# Nanobody design against a phytoene synthase

The target is phytoene synthase from Sphingomonadales: MQNLPREDIDCLSPPERLALAYATRRGRAAWEAFFLFERRLAETARPGREPLMIQLRLAWWRDRLAEPVERWPVSEPTLARLHAWGEHRSHLSSLVDGWEASVVGEDGGAALSSARVNAFAALAALLGETSLDDVRRAAQDLVSPSEATARSPRLSRAMRPLAVLRALAVRSAQGRPATPLADMAHVIRIGILGR

The starting nanobody, numbered sequentially along the chain, is: QVQLQESGGGLEQPGGSLRLSCATSGVLFDLMFIGWYRQAPGKQRELVATFISERKIWYADFVEGRFTISRDNAKNTVYLQMNGLRPEDTAVYYCHADGWSRSEGRNVDYWGQGTQVTVSS

The two are predicted to dock like this:
């Protein structure tokens, strides 16, 4: 599956598409798969859908993540991209658990927030990072941007998309206009100054 | 565009049998969960039985082994064989499909118009 359709990534949010522009060549497929999988789960659990069907569909994703990739249905577009995660795919199961908790639990999204932080750490490990503390701090700021620390964590080039996502989320939480030009200027400034 | 049409409902005696059919038209995706809901008057719609993968099926506890879901992929049709019917099975039965729309980037729920099943008391 070397030429996956670009139409898949057109459904991503503007921040995610901007963040993808900063992915390294080697990391791009794994980042695309991650964002598409997150969207797929969010749409599975979209408010207004039948709750039991949501749980059954989330269980289907959990089963796919746990089984050998050779058993994946070849026509499923999200699984086609998740081949980029290889053996690291099992770490995405906490996202499924987090969405299920948000639907059937009354935890206010806490499990999902923790699962997203862990998923970014797993992606970092997949991309060759050995120290994950800065990744986890940046991901924590992304999921709780109103509580973000004043000091931006230093992230490697491979994890630059997370730095972009964090910066946009923190800016939005500060009430600044979310225009693409202003957001681009902010991201460029962070890249130039290293923070 | 997926369209679902139910048939096979009707009036039965307790202990009787009915076979519901759901004919699908449009593009049928491998990912579609296709199954059956029911709704009795004044009650919430509830899931009866559904395919949750090519090989796995889920049944509600109230089915108690009396209903069997099956599919014929050559005819794009899903069936619900209902045996041992009881008055409490009286409801409108709806075919439902849950599928991923690649062009819209979202999950879409498709519903049929429903078929009435009435089991005399």
């Amino acid at each position: 599956m070397q030429n996956l359709p670009r139409e898949d990534i057109d459904c991503l949010s503007p921040p995610e598409r901007l963040a993808l522009a900063y992915a390294t060549r080697r990391g791009r497929a794994a980042w695309e798969a991650f964002f598409l999988f997150e969207r797929r789960l969010a749409e599975t659990a979209r408010p207004g859908r039948e709750p039991l069907m949501i749980q059954l569909r989330l269980a289907w994703w959990r089963d796919r993540l746990a089984e050998p990739v050779e058993r994946w249905p070849v026509s499923e577009p999200t699984l086609a991209r998740l081949h980029a995660w290889g053996e690291h795919r099992s770490h995405l199961s906490s996202l499924v658990d987090g969405w299920e908790a948000s639907v059937v639990g009354e935890d206010g999204g806490a499990a999902l927030s923790s699962a997203r932080v862990n998923a970014f750490a797993a992606l970092a490990a997949l991309l060759g990072e050995t120290s994950l503390d800065d990744v986890r701090r940046a991901a924590q700021d992304l999921v709780s941007p109103s509580e973000a620390t004043a000091r931006s964590p230093r992230l490697s080039r491979a994890m630059r998309p997370l730095a972009v996502l964090r910066a946009l989320a923190v800016r939005s939480a500060q009430g600044r206009p979310a225009t693409p030009l202003a957001d681009m200027a902010h991201v460029i400034r962070i890249g130039i100054l290293g923070r | 565009q997926v369209q679902l049409q139910e048939s096979g409902g009707g009036l039965e005696q307790p202990g009787g049998s009915l076979r519901l059919s759901c004919a699908t038209s449009g593009v049928l995706f491998d990912l579609m969960f296709i199954g059956w809901y029911r709704q009795a008057p004044g009650k919430q719609r509830e899931l009866v039985a559904t395919f949750i993968s090519e090989r796995k099926i889920w049944y509600a506890d109230f089915v108690e082994g009396r209903f069997t879901i099956s599919r014929d992929n050559a005819k794009n049709t899903v069936y619900l064989q209902m045996n041992g019917l009881r008055p409490e099975d009286t409801a409108v039965y709806y075919c439902h499909a849950d599928g991923w729309s690649r062009s819209e980037g979202r999950n879409v729920d498709y519903w049929g118009q429903g078929t009435q099943v009435t089991v005399s008391s």

Every structure and outcome here is a computer prediction, and none comes from a laboratory measurement.

## The three CDR loops

What happens when the binder takes F29S in CDR1 and K56R in CDR2? The pair is expected to help, and the result becomes the parent sequence. Binder Phe29 had no stable contact, whereas serine grazes target Pro73. Arginine keeps lysine's salt bridge to target Asp63. The binder also repositions: its Met32 now meets target Arg57 and Trp60, and its Asp30 hydrogen-bonds to the backbone of target Val74, while some other contacts lapse. Neither replacement can be credited alone.

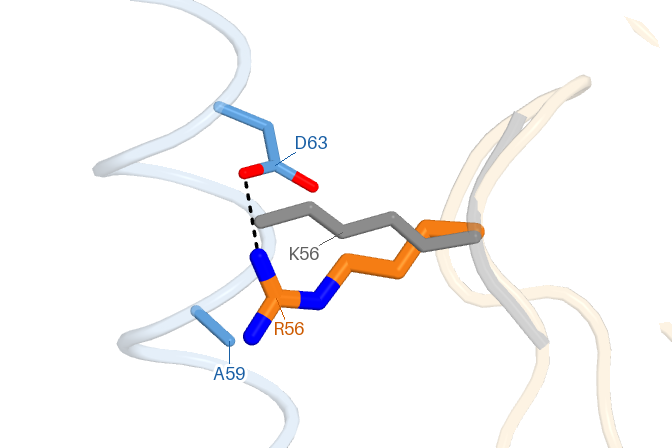
K56R near target Ala59 and Asp63, with the old binder overlaid on the new pose, the old side chain gray, the new one orange and target residues blue. In every panel, a dashed line is a polar contact in that particular model; a bond that most other predictions lack is treated as absent in the text.

Does R102K, in CDR3, make a difference? It is predicted to be neutral, so the parent sequence stays. Binder Arg102 has no lasting partner in the current pose. Lysine preserves its charge and rests against target Asn3, with no evident gain.

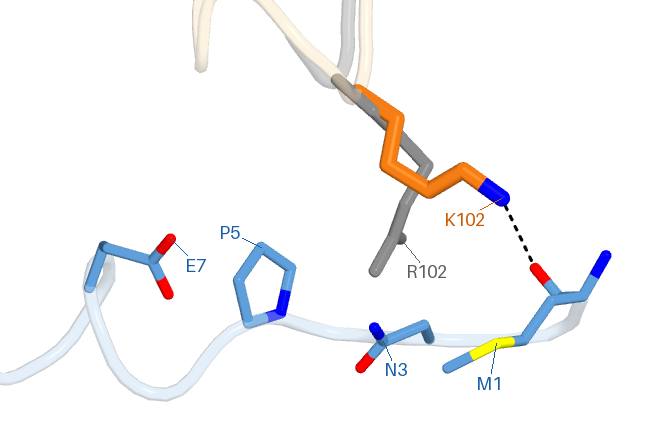
R102K near target Asn3, Pro5 and Glu7.

And R102T, at the same position? This replacement is expected to hurt. Threonine also finds no stable partner, and binder Asp30 loses its bond to target Val74. A long, positive side chain may suit this spot, but direct contacts do not explain why.

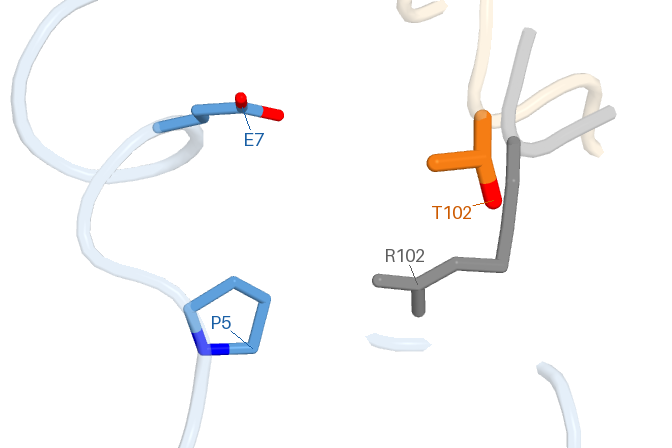
R102T near target Pro5 and Glu7.

## CDR2 and the neighboring CDR1

How does the binder fare with S29E in CDR1 and S53R in CDR2? The combination is predicted to be strongly deleterious. The binder's two serines lie lightly against the target, Ser29 by Pro73 and Ser53 by Asp63 and Arg64. With larger, charged residues there, no reliable pose emerges. Crowding is plausible, though we cannot tell at which position.

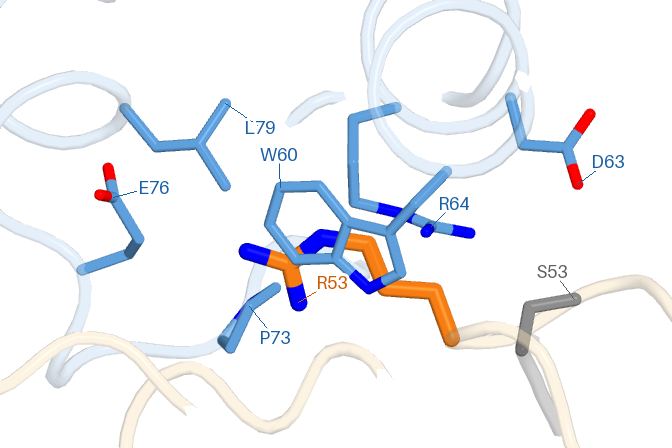
S53R near target Trp60, Asp63 and Arg64, with the variant overlaid on the earlier pose.

What about S53Q with R55E, both in CDR2? They are expected to hurt badly. Binder Gln53 presses against target Trp60, while Glu55 ends a like-charge approach to target Arg71 but finds no partner. The binder moves, losing the hydrogen bonds from its Asp30 and Met32. Enlarging residue 53 may be the trouble, although the charge reversal could also contribute.

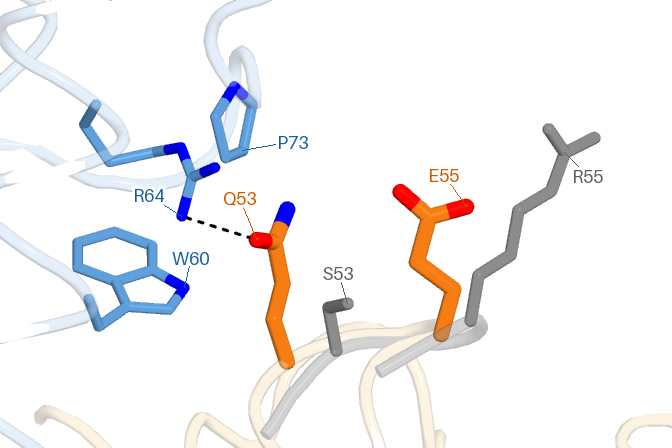
S53Q and R55E with target Trp60, Arg64 and Pro73, the old binder overlaid on the new pose.

Suppose CDR1 takes M32T while CDR2 takes R55L: what follows? The prediction is that the pair is deleterious. Binder Met32 lies against target Arg57 and Trp60 and makes a backbone hydrogen bond with the latter, but the shorter threonine only brushes Trp60. Leu55 has no stable contact, and the pose changes. Any relief from repulsion by target Arg71 apparently fails to offset the losses.

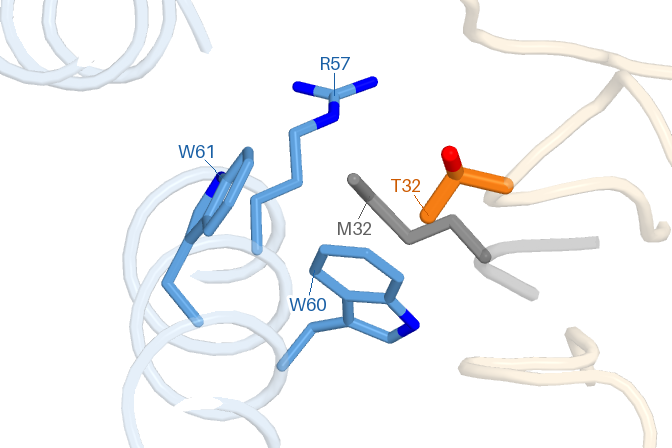
M32T near target Arg57, Trp60 and Trp61.

## Charged residues at the interface

What does a negative charge do in CDR3, through N107D? It is expected to hurt. Binder Asn107 only skims target Arg40 and Glu76, whereas aspartate forms salt bridges with target Arg40 and Arg57. These look favorable and leave the outcome unexplained. Perhaps the nearby target Glu76, or the cost of stripping water from a charge, outweighs them.

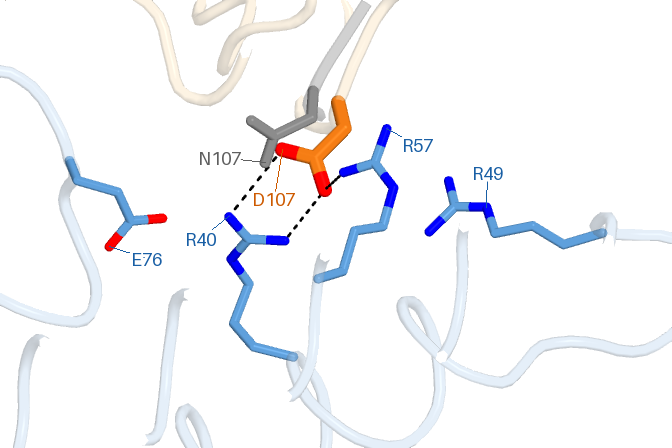
N107D among target Arg40, Arg49, Arg57 and Glu76.

How do R56E in CDR2 and D109M in CDR3 play out? Together they are predicted to be highly deleterious. Two salt bridges disappear: binder Arg56 to target Asp63, and binder Asp109 to target Arg57. Binder Glu56 pairs with target Arg64 but faces the like charge of Asp63, while binder Met109 leans on target Arg49. The pose shifts too. The original charge pairs probably matter, though this round cannot separate them.

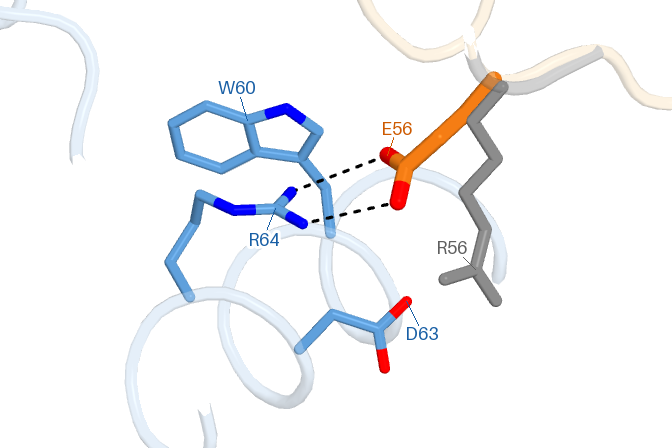
R56E near target Asp63 and Arg64, with the old binder overlaid on the new pose.

## Around target Arg40, Arg57 and Trp60

What comes of shrinking two aromatic residues, with F33L in CDR1 and W100Y in CDR3? The pair is predicted to be beneficial, and both replacements enter the parent sequence. Binder Leu33 keeps phenylalanine's contact with target Arg57 but gives up Met53 and Leu56. Binder Tyr100 sits against target Arg40 and Pro77, as tryptophan did. Binder Met32 now reaches target Trp61 and binder Asn107 hydrogen-bonds to target Arg40, although the bonds to the target's Val74 and Trp60 go. Smaller side chains may let their neighbors settle better.

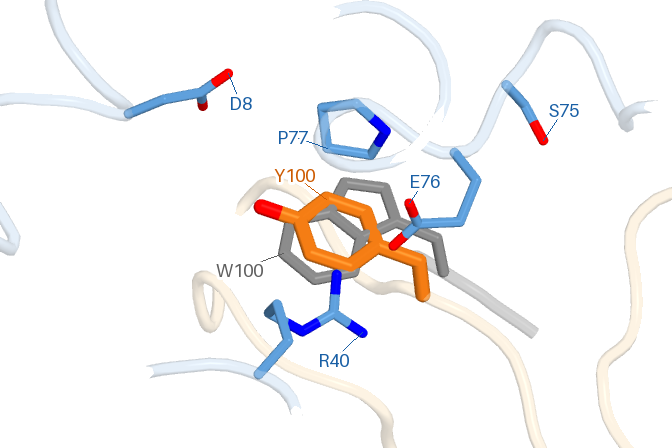
W100Y near target Arg40, Glu76 and Pro77.

Can position 100 shrink further, with Y100N? That is expected to hurt. Asparagine hydrogen-bonds to target Arg40 and Glu76 and still touches Pro77, but the ring's packing against Arg40 is gone. Binder Met32 and Leu33 also leave target Arg57. New polar bonds seem a poor trade for broad packing here.

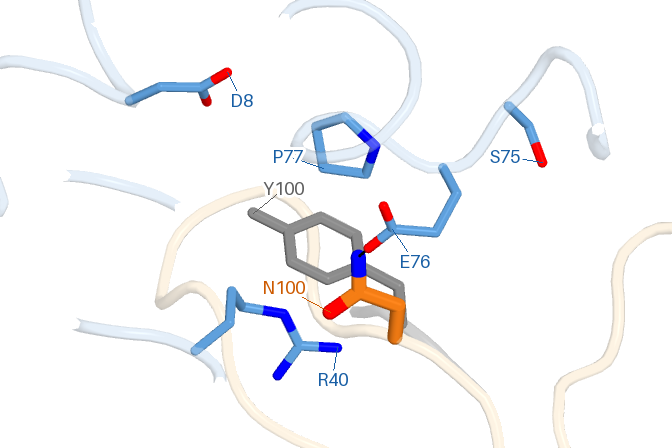
Y100N near target Arg40, Glu76 and Pro77.

What if a CDR2 side chain is removed, through S53G? The replacement is expected to help and is carried forward. Serine grazes target Asp63 and Arg64, and glycine grazes Trp60 and Arg64, while binder Ile52 loses contact with target Ala59. The contacts offer no clear explanation. Tight space or a need for backbone flexibility would fit both this round and the earlier, larger residues.

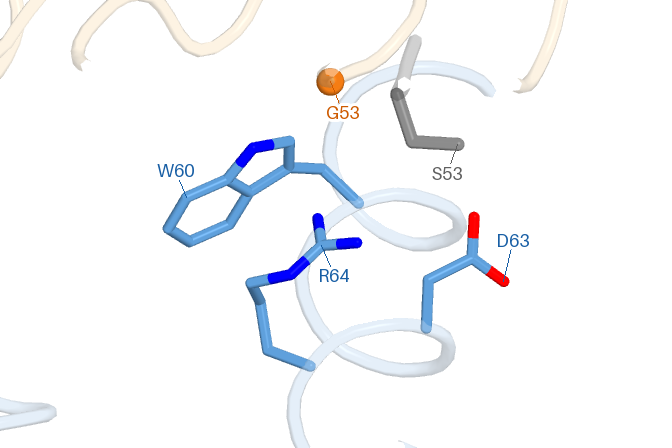
S53G near target Trp60, Asp63 and Arg64.

Where do D98V and Y100M, both in CDR3, leave the design? Their combined effect is predicted to be neutral, and neither is kept. Binder Val98 packs against target Arg57 in place of aspartate's salt bridge. Binder Met100 holds target Pro77 but releases Arg40, and binder Leu33 moves from target Arg57 to Met53 and Leu56. Nonpolar packing may compensate for the losses.

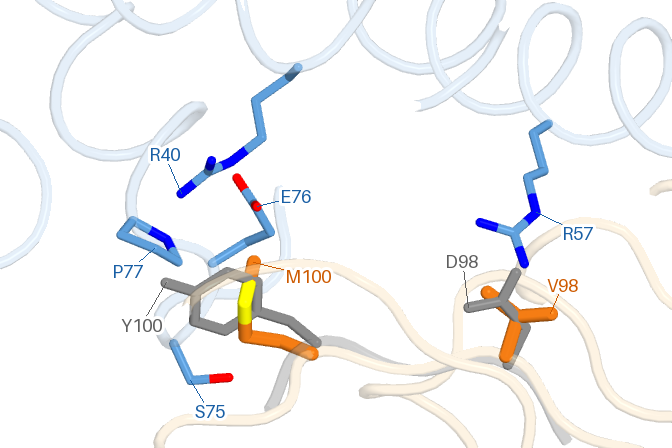
D98V and Y100M near target Arg40, Arg57 and Pro77.

How does M32Q, in CDR1, compare with the parent sequence? It is expected to make little difference and is set aside. Methionine spans target Arg57, Trp60 and Trp61, while the similarly long glutamine keeps only Trp60. Binder Leu33 again moves to target Met53 and Leu56, possibly compensating. Recalling threonine, reach may count for more here than hydrophobicity.

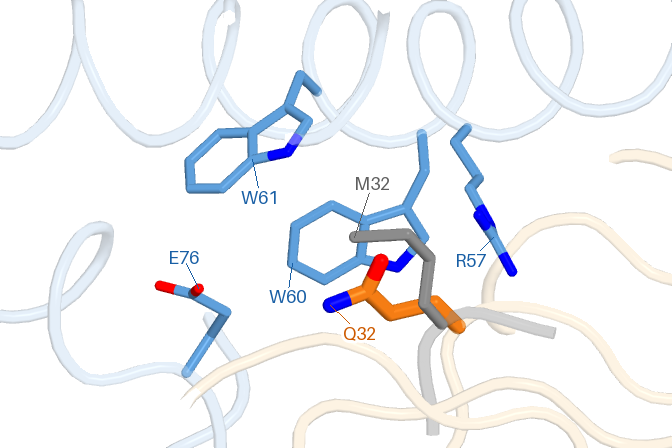
M32Q near target Arg57, Trp60 and Trp61.

What follows from R56Q in CDR2 together with Y100A in CDR3? A deleterious effect is predicted. Uncharged binder Gln56 merely brushes target Asp63, so the salt bridge is lost. Binder Ala100 touches target Glu76 instead of covering Arg40 and Pro77. Either loss could be responsible, and both echo earlier rounds.

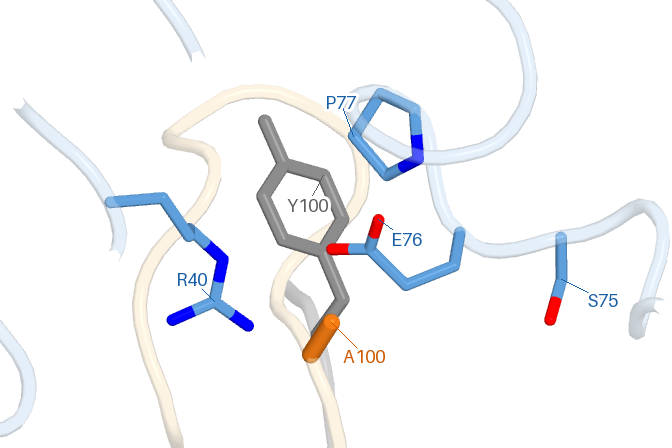
Y100A near target Arg40, Glu76 and Pro77.

## The target's Pro73–Pro77 stretch and Leu56 patch

Does D30S, in CDR1, matter? It is predicted to be neutral, leaving the parent sequence in place. Binder Asp30 by now hydrogen-bonds to target Ser75, whereas serine makes only glancing contact with Pro73 and Ser75. That bond appears dispensable.

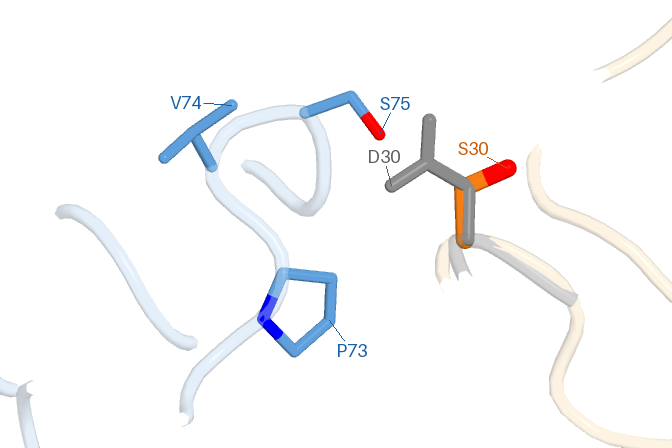
D30S near target Pro73, Val74 and Ser75.

What do two added rings do, through L33Y in CDR1 and N107F in CDR3? They are expected to hurt. Binder Tyr33 keeps leucine's packing on target Arg57, adds a hydrogen bond to it and reaches Met53. Binder Phe107 exchanges the bond to target Arg40 for contact with Trp60, Trp61 and Glu76. Meanwhile binder Tyr100 slips from target Arg40 toward Glu76, suggesting that the added bulk disturbs the existing fit.

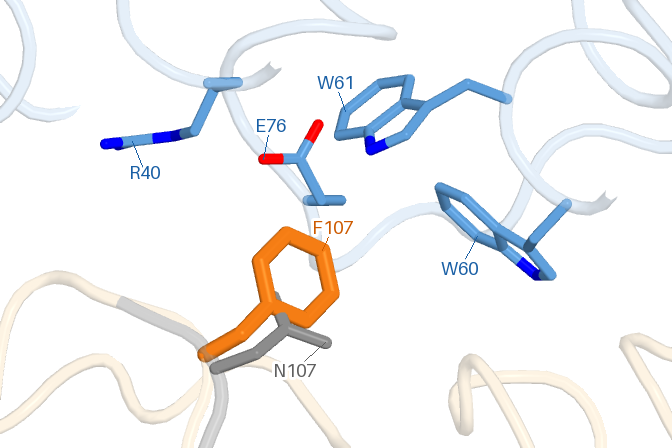
N107F among target Arg40, Trp60, Trp61 and Glu76.

How does a ring fare in CDR2, with I52Y? The predicted effect is neutral, and isoleucine stays. Binder Ile52 lies against target Leu56 and Trp60, while tyrosine keeps Leu56 and trades Trp60 for Ala59. This patch seems to accept either shape.

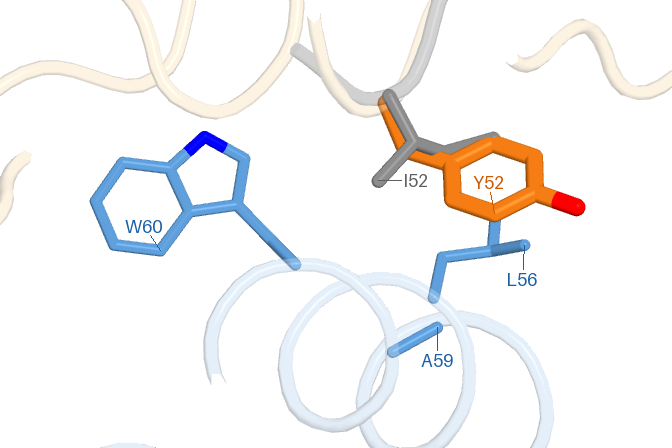
I52Y near target Leu56, Ala59 and Trp60.

What does Y100F, which removes a hydroxyl in CDR3, change? It is expected to neither help nor hurt, so tyrosine remains. Phenylalanine rests on target Arg40 and Pro77 just as tyrosine does, implying that the hydroxyl contributes little.

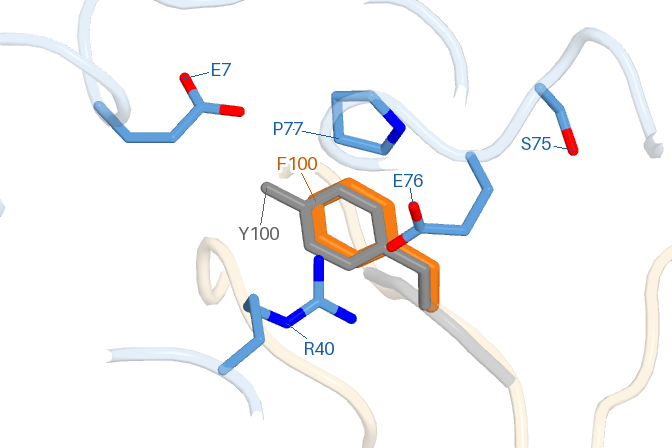
Y100F near target Arg40, Glu76 and Pro77.

## The whole interface

The best design carries F29S, F33L, S53G, K56R and W100Y, and is predicted to be far better than the start, with a confidently modelled interface: QVQLQESGGGLEQPGGSLRLSCATSGVLSDLMLIGWYRQAPGKQRELVATFIGERRIWYADFVEGRFTISRDNAKNTVYLQMNGLRPEDTAVYYCHADGYSRSEGRNVDYWGQGTQVTVSS

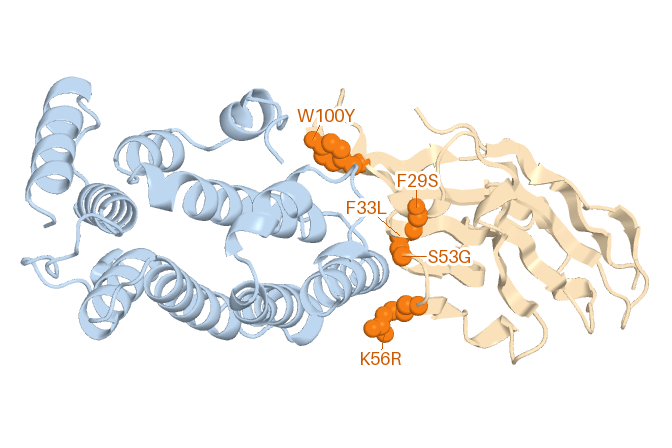
The final complex, with the target pale blue, the binder pale orange and the side chains that differ from the start as orange spheres.

What, then, does this target want? The predictions favor a positive residue at binder position 56, facing target Asp63, and a tyrosine or phenylalanine at 100, covering target Arg40 and Pro77. Methionine there is tolerated, at least alongside D98V. They favor a long side chain at binder position 32, against target Trp60, and glycine at 53.

In the modelled complex, binder Ile52 and Trp58 cover target Leu56, and binder Asn107 bonds to target Arg40. Binder Leu33, Asp98 and Asp109 surround target Arg57, though the salt bridge from Asp98 appears replaceable. Binder positions 30 and 52 allow some variation, and 102 does best with arginine or lysine.

The predictions discourage small residues at binder position 100 and aspartate at 107. From paired replacements, they also argue more tentatively against bulk at 53, losing the positive charge at 56, and adding rings at 33 and 107 together. Extra contacts alone are no guide, since several variants gain salt bridges or hydrogen bonds and are still expected to fare worse.